# Design review: a minibinder against a PRC-barrel domain protein

The target was a PRC-barrel domain-containing protein from Bacillota.

Target sequence: MKYTDICGRQVINVMDGSMIGLVNDVEFDPCTYVIHSIFVHPTQPIVKKLFPWFFPCDEIEIPTQEIENISGDVILVKFRC

Starting binder sequence: SAPMRFHRAMQARVISMVAQARSLEDILAVAIDMYRRYARYIRENPSGSPDMRMHRRIRRNAANEIRKLRAAIRAQN

The predicted pose of the binder on its target:
Amino acid sequence: MKYTDICGRQVINVMDGSMIGLVNDVEFDPCTYVIHSIFVHPTQPIVKKLFPWFFPCDEIEIPTQEIENISGDVILVKFRC
Amino acid sequence: SAPMRFHRAMQARVISMVAQARSLEDILAVAIDMYRRYARYIRENPSGSPDMRMHRRIRRNAANEIRKLRAAIRAQN
Repeated sequence: MKYTDICGRQVINVMDGSMIGLVNDVEFDPCTYVIHSIFVHPTQPIVKKLFPWFFPCDEIEIPTQEIENISGDVILVKFRC
Repeated sequence: SAPMRFHRAMQARVISMVAQARSLEDILAVAIDMYRRYARYIRENPSGSPDMRMHRRIRRNAANEIRKLRAAIRAQN
């Protein structure tokens, strides 16, 4: 699977079916070459207006540990907080 | 780090909650949820690390936001 295959994919929260945003980037460890995070551009710009101290960047980092499945045209995530 | 993983999970959670919010009362519920979960995490992880300083700032900002939202809801009614 290429990075360009996942760019722009919808990221869906499995708990409530909401769309978090679209994949914008990935980050890997240059020592191990393991991808540890995806970066998502939220589709809800109002979150930055409501809570700017909580969303200082235009994207959020989702650790790959939170990825439940990469299936079809979407990435499913489940948060354990 | 574990504090940063918690923070990132909370950011995604808040996006999901805001996506479903329909009123100021729903946004207030989001702010209360943020406060409660960060307060719990801080009690369970009392270190002074830089990541935990951020968590304490977020708890404080959430508390301030709750006060602002309650005042706004009262003015609306």

All structures and outcomes here were predicted computationally, and none was tested experimentally.

## Round 1: Gln11Arg/Val18Leu/Arg43Glu

In the starting binder, Gln11 hydrogen-bonded to the backbone of target Phe54 and lay against Phe54, Phe55 and Ile60. Binder Val18 touched target Val47 and Leu50, while binder Arg43 had no steady partner. The modelled interface deteriorated sharply, and the binder could not be placed with confidence. A long, charged arginine may have fitted poorly among those hydrophobic residues, although its effect was not isolated.

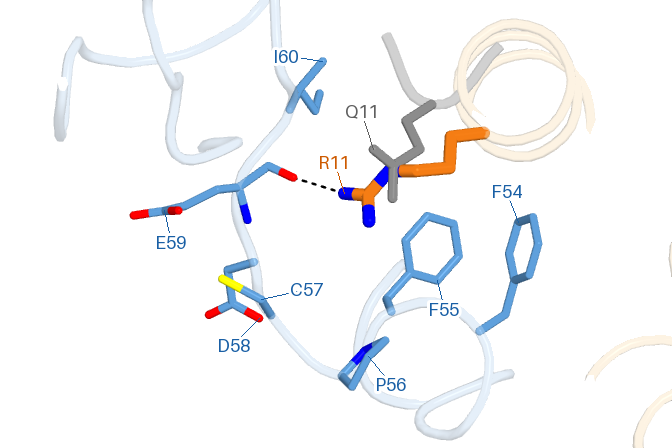
Gln11Arg, with the old side chain gray, the new one orange, and target residues including Phe54, Phe55 and Ile60 blue. These views use one predicted model apiece and draw its polar contacts as dashes; the discussion ignores those that don't recur across predictions.

## Round 2: Val18Phe/Ala19Lys/Asn61Ser

Binder Val18 and Ala19, on helix 1, met target Val47/Leu50 and Gln44 respectively, and Asn61, on helix 3, touched target Trp53. The mutations caused a large deterioration in the modelled interface. No reliable pose emerged; enlarging two neighbouring side chains may have crowded the end of helix 1.

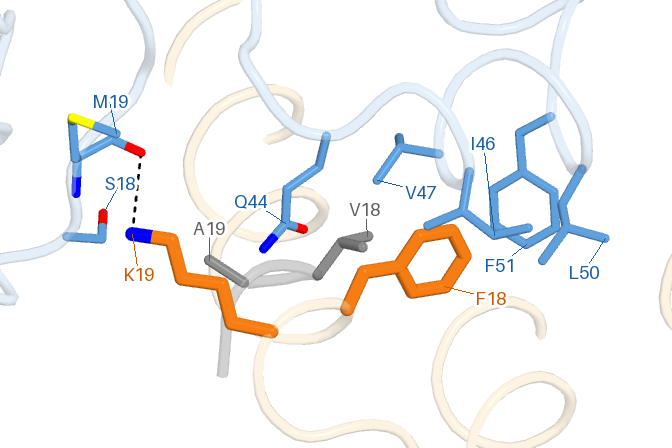
Val18Phe/Ala19Lys beside target Gln44, Val47 and Leu50.

## Round 3: Met10Leu/Gln11Arg/Tyr38Leu

Binder Met10 rested on target Cys81, while binder Gln11 and Tyr38 both engaged target Phe54. Again the modelled interface deteriorated severely, leaving the binder's position uncertain. The recurrence of Gln11Arg cast suspicion on it, but losing the tyrosine ring could also have mattered.

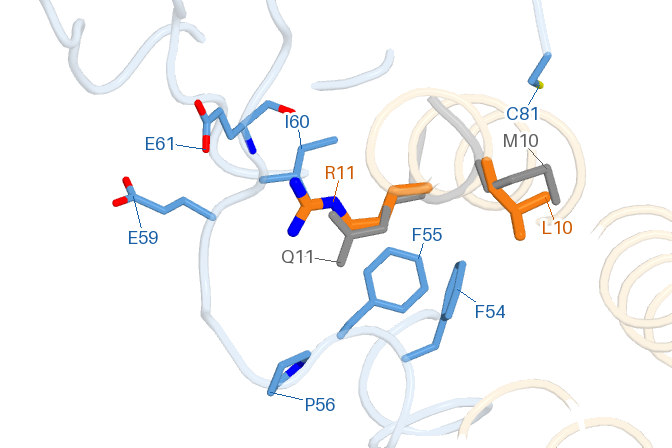
Met10Leu/Gln11Arg with target Phe54, Phe55, Ile60 and Cys81.

## Round 4: Arg13Ile/Gln20Asn/Arg37Trp

Binder Arg13 touched the target's last residue, Cys81, and binder Arg37 hydrogen-bonded to its backbone. Binder Gln20 made no steady contact. The modelled interface deteriorated greatly. None of the new residues engaged the target consistently, and binder Phe6 and Arg8 lost target Cys81 and Glu61 respectively. Arginines may suit this chain end, where backbone oxygens are available.

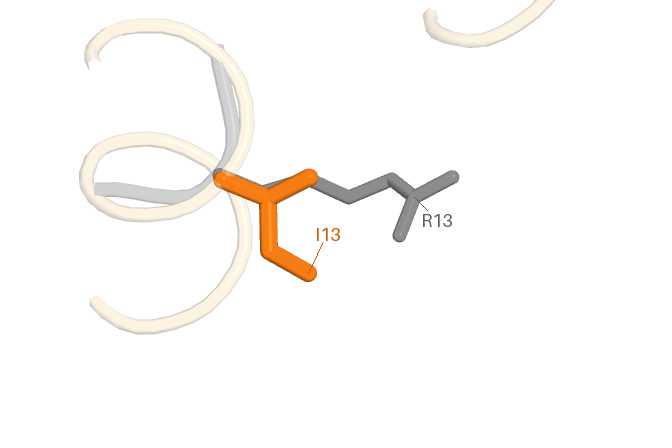
Arg13Ile, with no target residue near enough to be drawn.

## Round 5: His7Leu/Ala9Phe/Ile27Trp

Binder His7 lay against target Phe54, binder Ala9 against target Phe79 and Cys81, and binder Ile27 against target Leu50. With these mutations the modelled interface deteriorated. Each position kept its partners, and Trp27 also reached target Ile46. However, binder Met10 and Arg13 left target Cys81, and binder Ala19 left target Gln44, suggesting that added bulk disturbed the seating of helix 1.

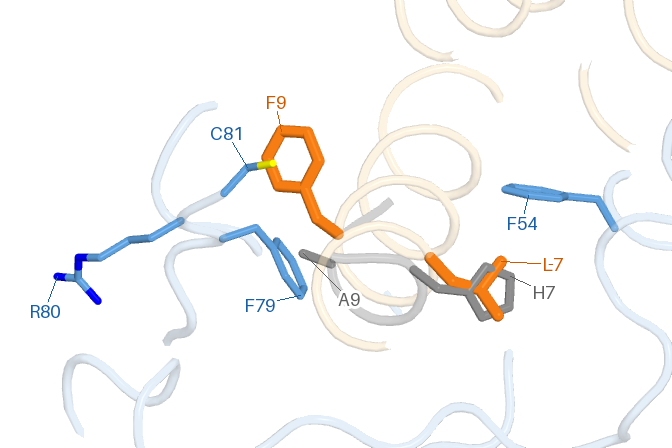
His7Leu/Ala9Phe near target Phe54, Phe79 and Cys81.

## Round 6: His7Ile/Gln20Asn/Ala62Met

Binder His7 contacted target Phe54, binder Gln20 had no regular partner, and binder Ala62 only grazed target Trp53. The result was a deterioration of the modelled interface. Ile7 retained Phe54 and Met62 settled on Trp53, but the binder shifted, and its Arg8 exchanged a salt bridge with target Glu61 for one with Glu66. Both rounds replacing His7 with an aliphatic residue lost ground, hinting that its ring was useful, though neither tested it alone.

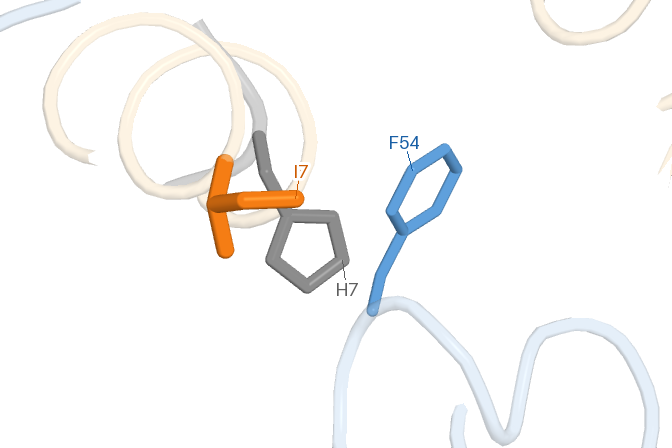
His7Ile beside target Phe54.

## Round 7: Ala12Leu/Ile15Ala/Ile58Val

Binder Ile15 sat in a hydrophobic patch formed by target Ile20, Pro42, Val47, Phe55 and Ile60. Binder Ala12 and Ile58 touched target Phe79 and Phe54 respectively. The modelled interface deteriorated markedly, with no dependable placement of the binder. Ile15Ala was a plausible cause, because a methyl group would leave much of that patch uncovered.

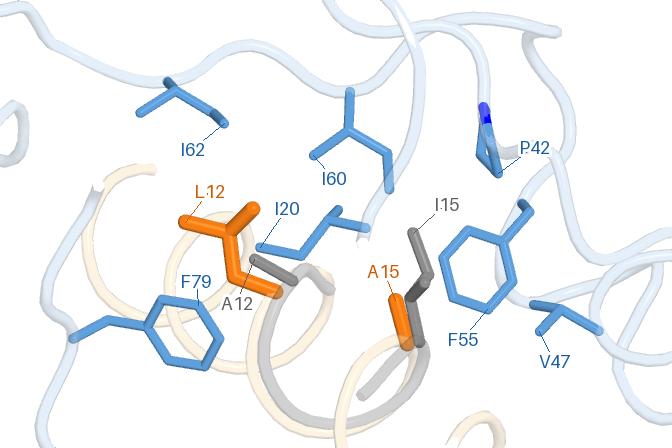
Ala12Leu/Ile15Ala among target Ile20, Pro42, Val47, Phe55, Ile60 and Phe79.

## Round 8: Ser16Lys

Binder Ser16 formed hydrogen bonds with target Asn13 and Ser18. This mutation alone made the modelled interface deteriorate sharply. Lysine touched Ser18 and bonded to the backbone of target Asp16, but both original hydrogen bonds disappeared, and binder Met10 lost target Cys81. This polar site probably suited a short hydroxyl side chain better than one whose donor lay far from the helix.

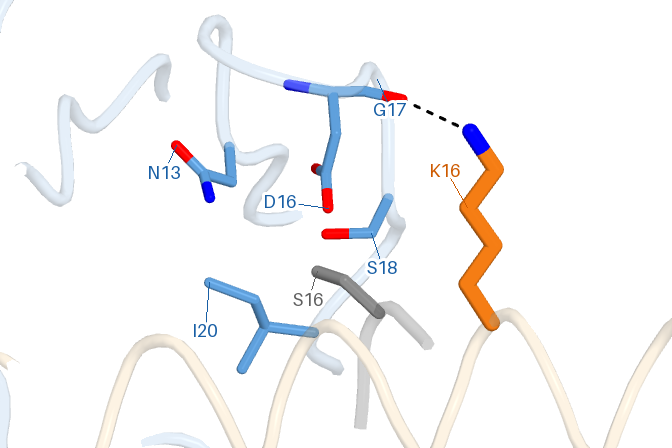
Ser16Lys with target Asn13, Asp16 and Ser18.

## Round 9: Ala12Leu

Binder Ala12, which touched target Phe79, was now changed on its own. The modelled interface deteriorated, though less than in round 7. Leucine added target Ile20 and Ile60, yet binder Phe6 and Arg37 lost target Cys81, and binder Arg8 lost target Pro63. The larger residue may have acted as a wedge. The milder outcome also implicated Ile15Ala or Ile58Val in the earlier loss.

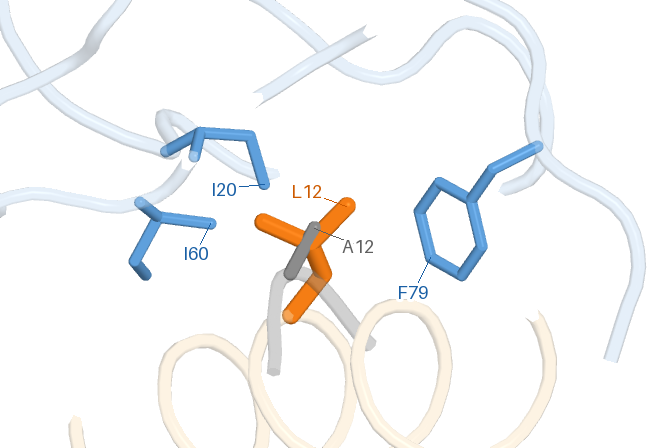
Ala12Leu against target Ile20, Ile60 and Phe79.

## Round 10: Asn61Asp

Binder Asn61 lay against target Trp53. With aspartate there, the modelled interface improved, and this variant replaced the starting sequence as the working design. Asp61 kept the same partner. Elsewhere, binder Arg5 gained target Glu66 and Phe79, and binder Arg8 moved its salt bridge from target Glu61 to Glu66. That switch had also accompanied poorer outcomes, so the contacts did not clearly explain why a negative charge helped.

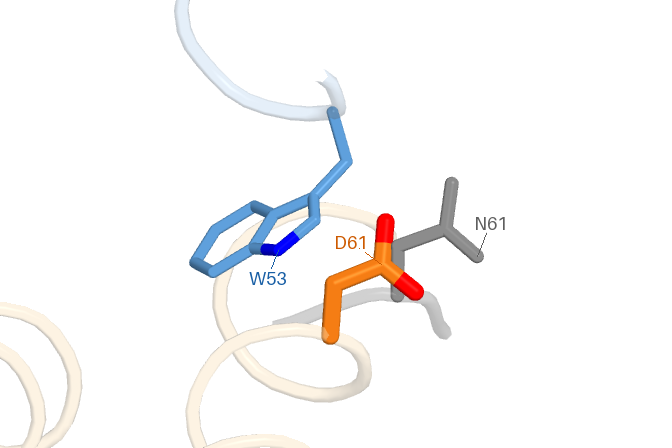
Asn61Asp next to target Trp53.

## Round 11: Gln11Arg/Ala12Glu/Ile15Leu

In the working design, Gln11 still bonded to the backbone of target Phe54, Ala12 touched target Ile20, and Ile15 occupied the hydrophobic patch. A severe deterioration of the modelled interface followed, and no pose was trustworthy. Burying charges on this largely nonpolar surface was probably costly, although leucine's different branching could have contributed.

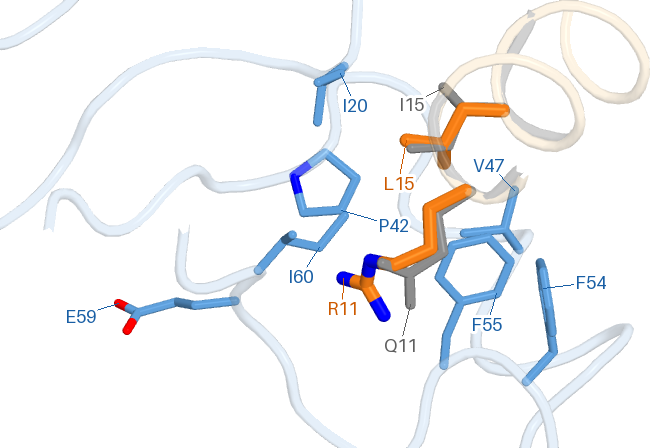
Gln11Arg/Ile15Leu with target Ile20, Val47, Phe54, Phe55 and Ile60.

## Round 12: Arg5Leu/Arg8Ile/Arg37Leu

Binder Arg5 touched target Glu66 and Phe79. Binder Arg8 lay along target Ile62, Pro63 and Phe79 and paired with Glu66, while binder Arg37 bonded to the backbone of target Cys81. The modelled interface improved, and all three mutations entered the working design.

Leu5 met target Pro63 and Glu66, Ile8 met target Pro63 and Phe79, and Leu37 had no steady partner. Binder Ser16 also gained a hydrogen bond to target Asp16. Nonpolar packing around the proline may have outweighed the lost salt bridge and Cys81 contacts.

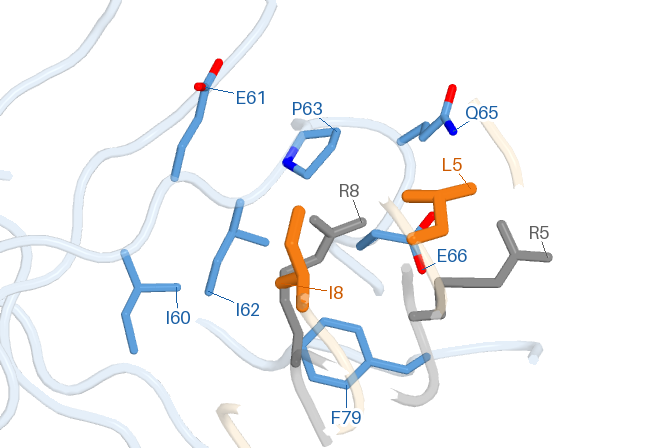
Arg5Leu/Arg8Ile near target Pro63, Glu66 and Phe79.

## Round 13: Ile8Arg

Binder Ile8, resting on target Pro63 and Phe79, reverted to arginine. The modelled interface deteriorated steeply. Arg8 found no stable contact, and binder Leu5, Ala12 and Ser16 lost target Glu66, Ile20 and Asp16 respectively. In this background, arginine apparently gave up the isoleucine's packing without securing a salt bridge in return.

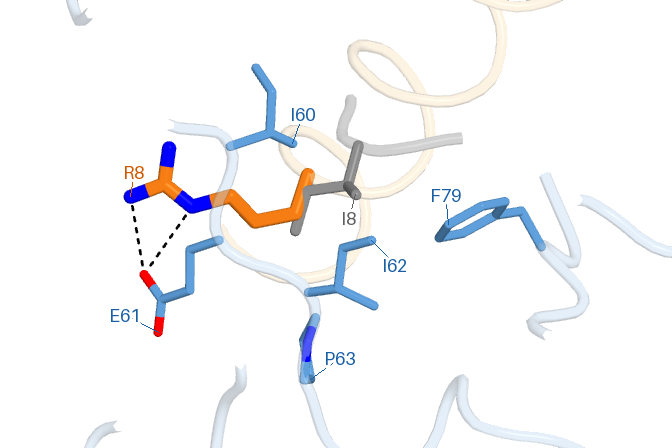
Ile8Arg with target Glu61, Pro63 and Phe79.

## Round 14: Ile8Arg/Leu37Arg/Ala62Val

Binder Ile8 touched target Pro63 and Phe79, binder Leu37 lacked a steady contact, and binder Ala62 lay on target Trp53. Together these mutations improved the modelled interface and were carried into the working design.

Arg8 touched target Pro63 and formed a salt bridge with Glu61, while Val62 stayed on target Trp53. Arg37 recovered its hydrogen bond to the backbone of target Cys81, where binder Phe6 and Met10 also returned. Since Ile8Arg alone had been harmful, Leu37Arg, Ala62Val or both made the difference, perhaps by seating the binder where Arg8 could reach the glutamate.

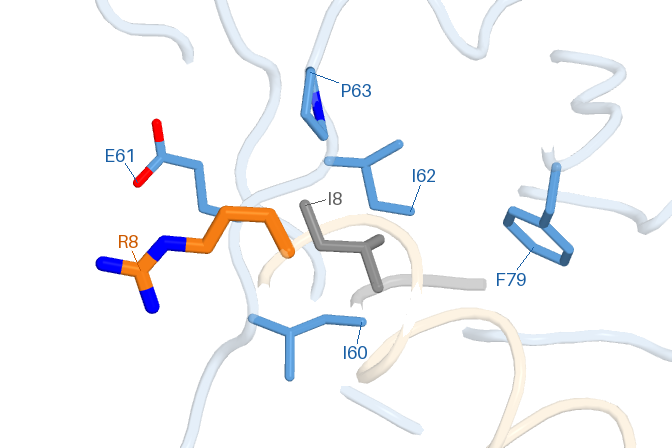
Ile8Arg beside target Glu61, Ile62, Pro63 and Phe79.

## Round 15: Ile15Met/Tyr38Arg/Glu65Met

Binder Ile15 covered the patch around target Ile20 and Phe55, and binder Tyr38 and Glu65 touched target Phe54 and Phe51 respectively. The modelled interface deteriorated heavily, and the binder could not be positioned reliably. Flexible methionine may have filled the patch less well, or arginine may have been a poor neighbour for Phe54; the effects could not be separated.

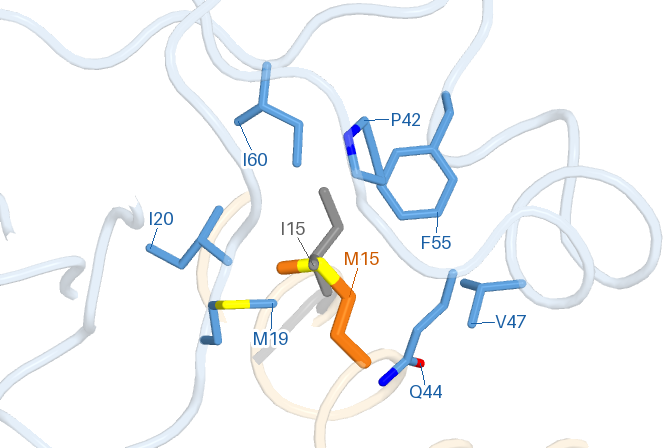
Ile15Met among target Ile20, Pro42, Val47, Phe55 and Ile60.

## Round 16: Gln11Ile/Ala12Phe/Val30Trp

Binder Gln11 bonded to the backbone of target Phe54, binder Ala12 touched target Ile62 and Phe79, and binder Val30 met target Phe51. The deterioration in the modelled interface was large, and no convincing pose remained. An isoleucine side chain cannot make glutamine's hydrogen bond, and the new aromatic rings may have overfilled spaces that had held small residues.

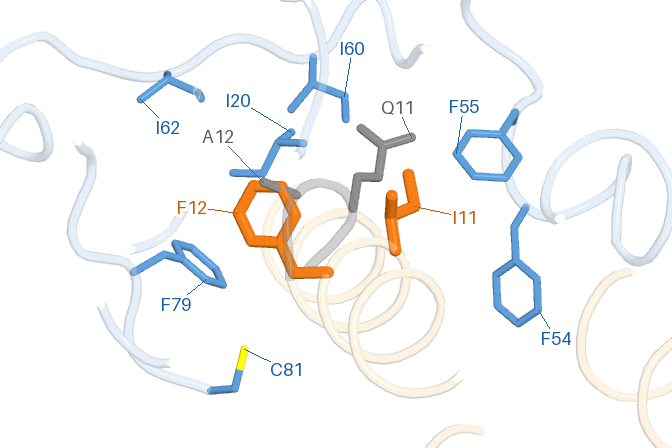
Gln11Ile/Ala12Phe with target Phe54, Phe55, Ile62 and Phe79.

## The final design and what the target wants

The best design came from round 14 and differed from the start by Arg5Leu/Asn61Asp/Ala62Val. Its modelled interface was greatly improved over the starting one and was predicted with confidence.

Final binder sequence: SAPMLFHRAMQARVISMVAQARSLEDILAVAIDMYRRYARYIRENPSGSPDMRMHRRIRRDVANEIRKLRAAIRAQN

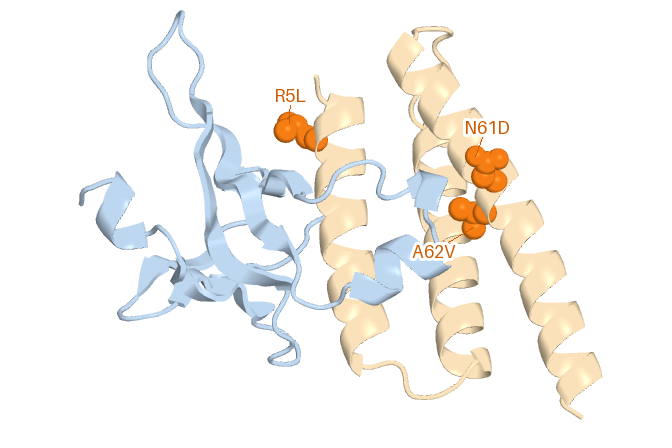
The final complex, with the target pale blue, the binder pale orange, and side chains that differ from the start as orange spheres.

The predictions favored an interface carried by binder helix 1. At its centre were a branched hydrophobic Ile15 on the target's Ile20/Pro42/Val47/Phe55/Ile60 patch, a neutral Gln11 bonding to the backbone of target Phe54, a small Ala12, and a short polar Ser16 facing target Asn13 and Ser18. Single mutations supported the preferences at positions 12 and 16, whereas those at 11 and 15 were inferred from combinations.

Around this centre, binder Val14, Val18, Ile27, Val30, Met34, Tyr38 and Ile58 gave hydrophobic cover to the target's stretch from Val47 to Phe55. Beside target Trp53, the predictions preferred aspartate to asparagine at binder position 61. The best design also placed Leu5 on target Pro63, Arg8 at target Glu61 and Arg37 at target Cys81. An Ile8/Leu37 binder was also favored in its round, so these positions are best judged together.

The predictions argued against extra bulk at binder position 12, lysine at 16, and combinations that replaced Gln11 or Ile15. Larger side chains that gained a local contact often came with losses elsewhere along helix 1.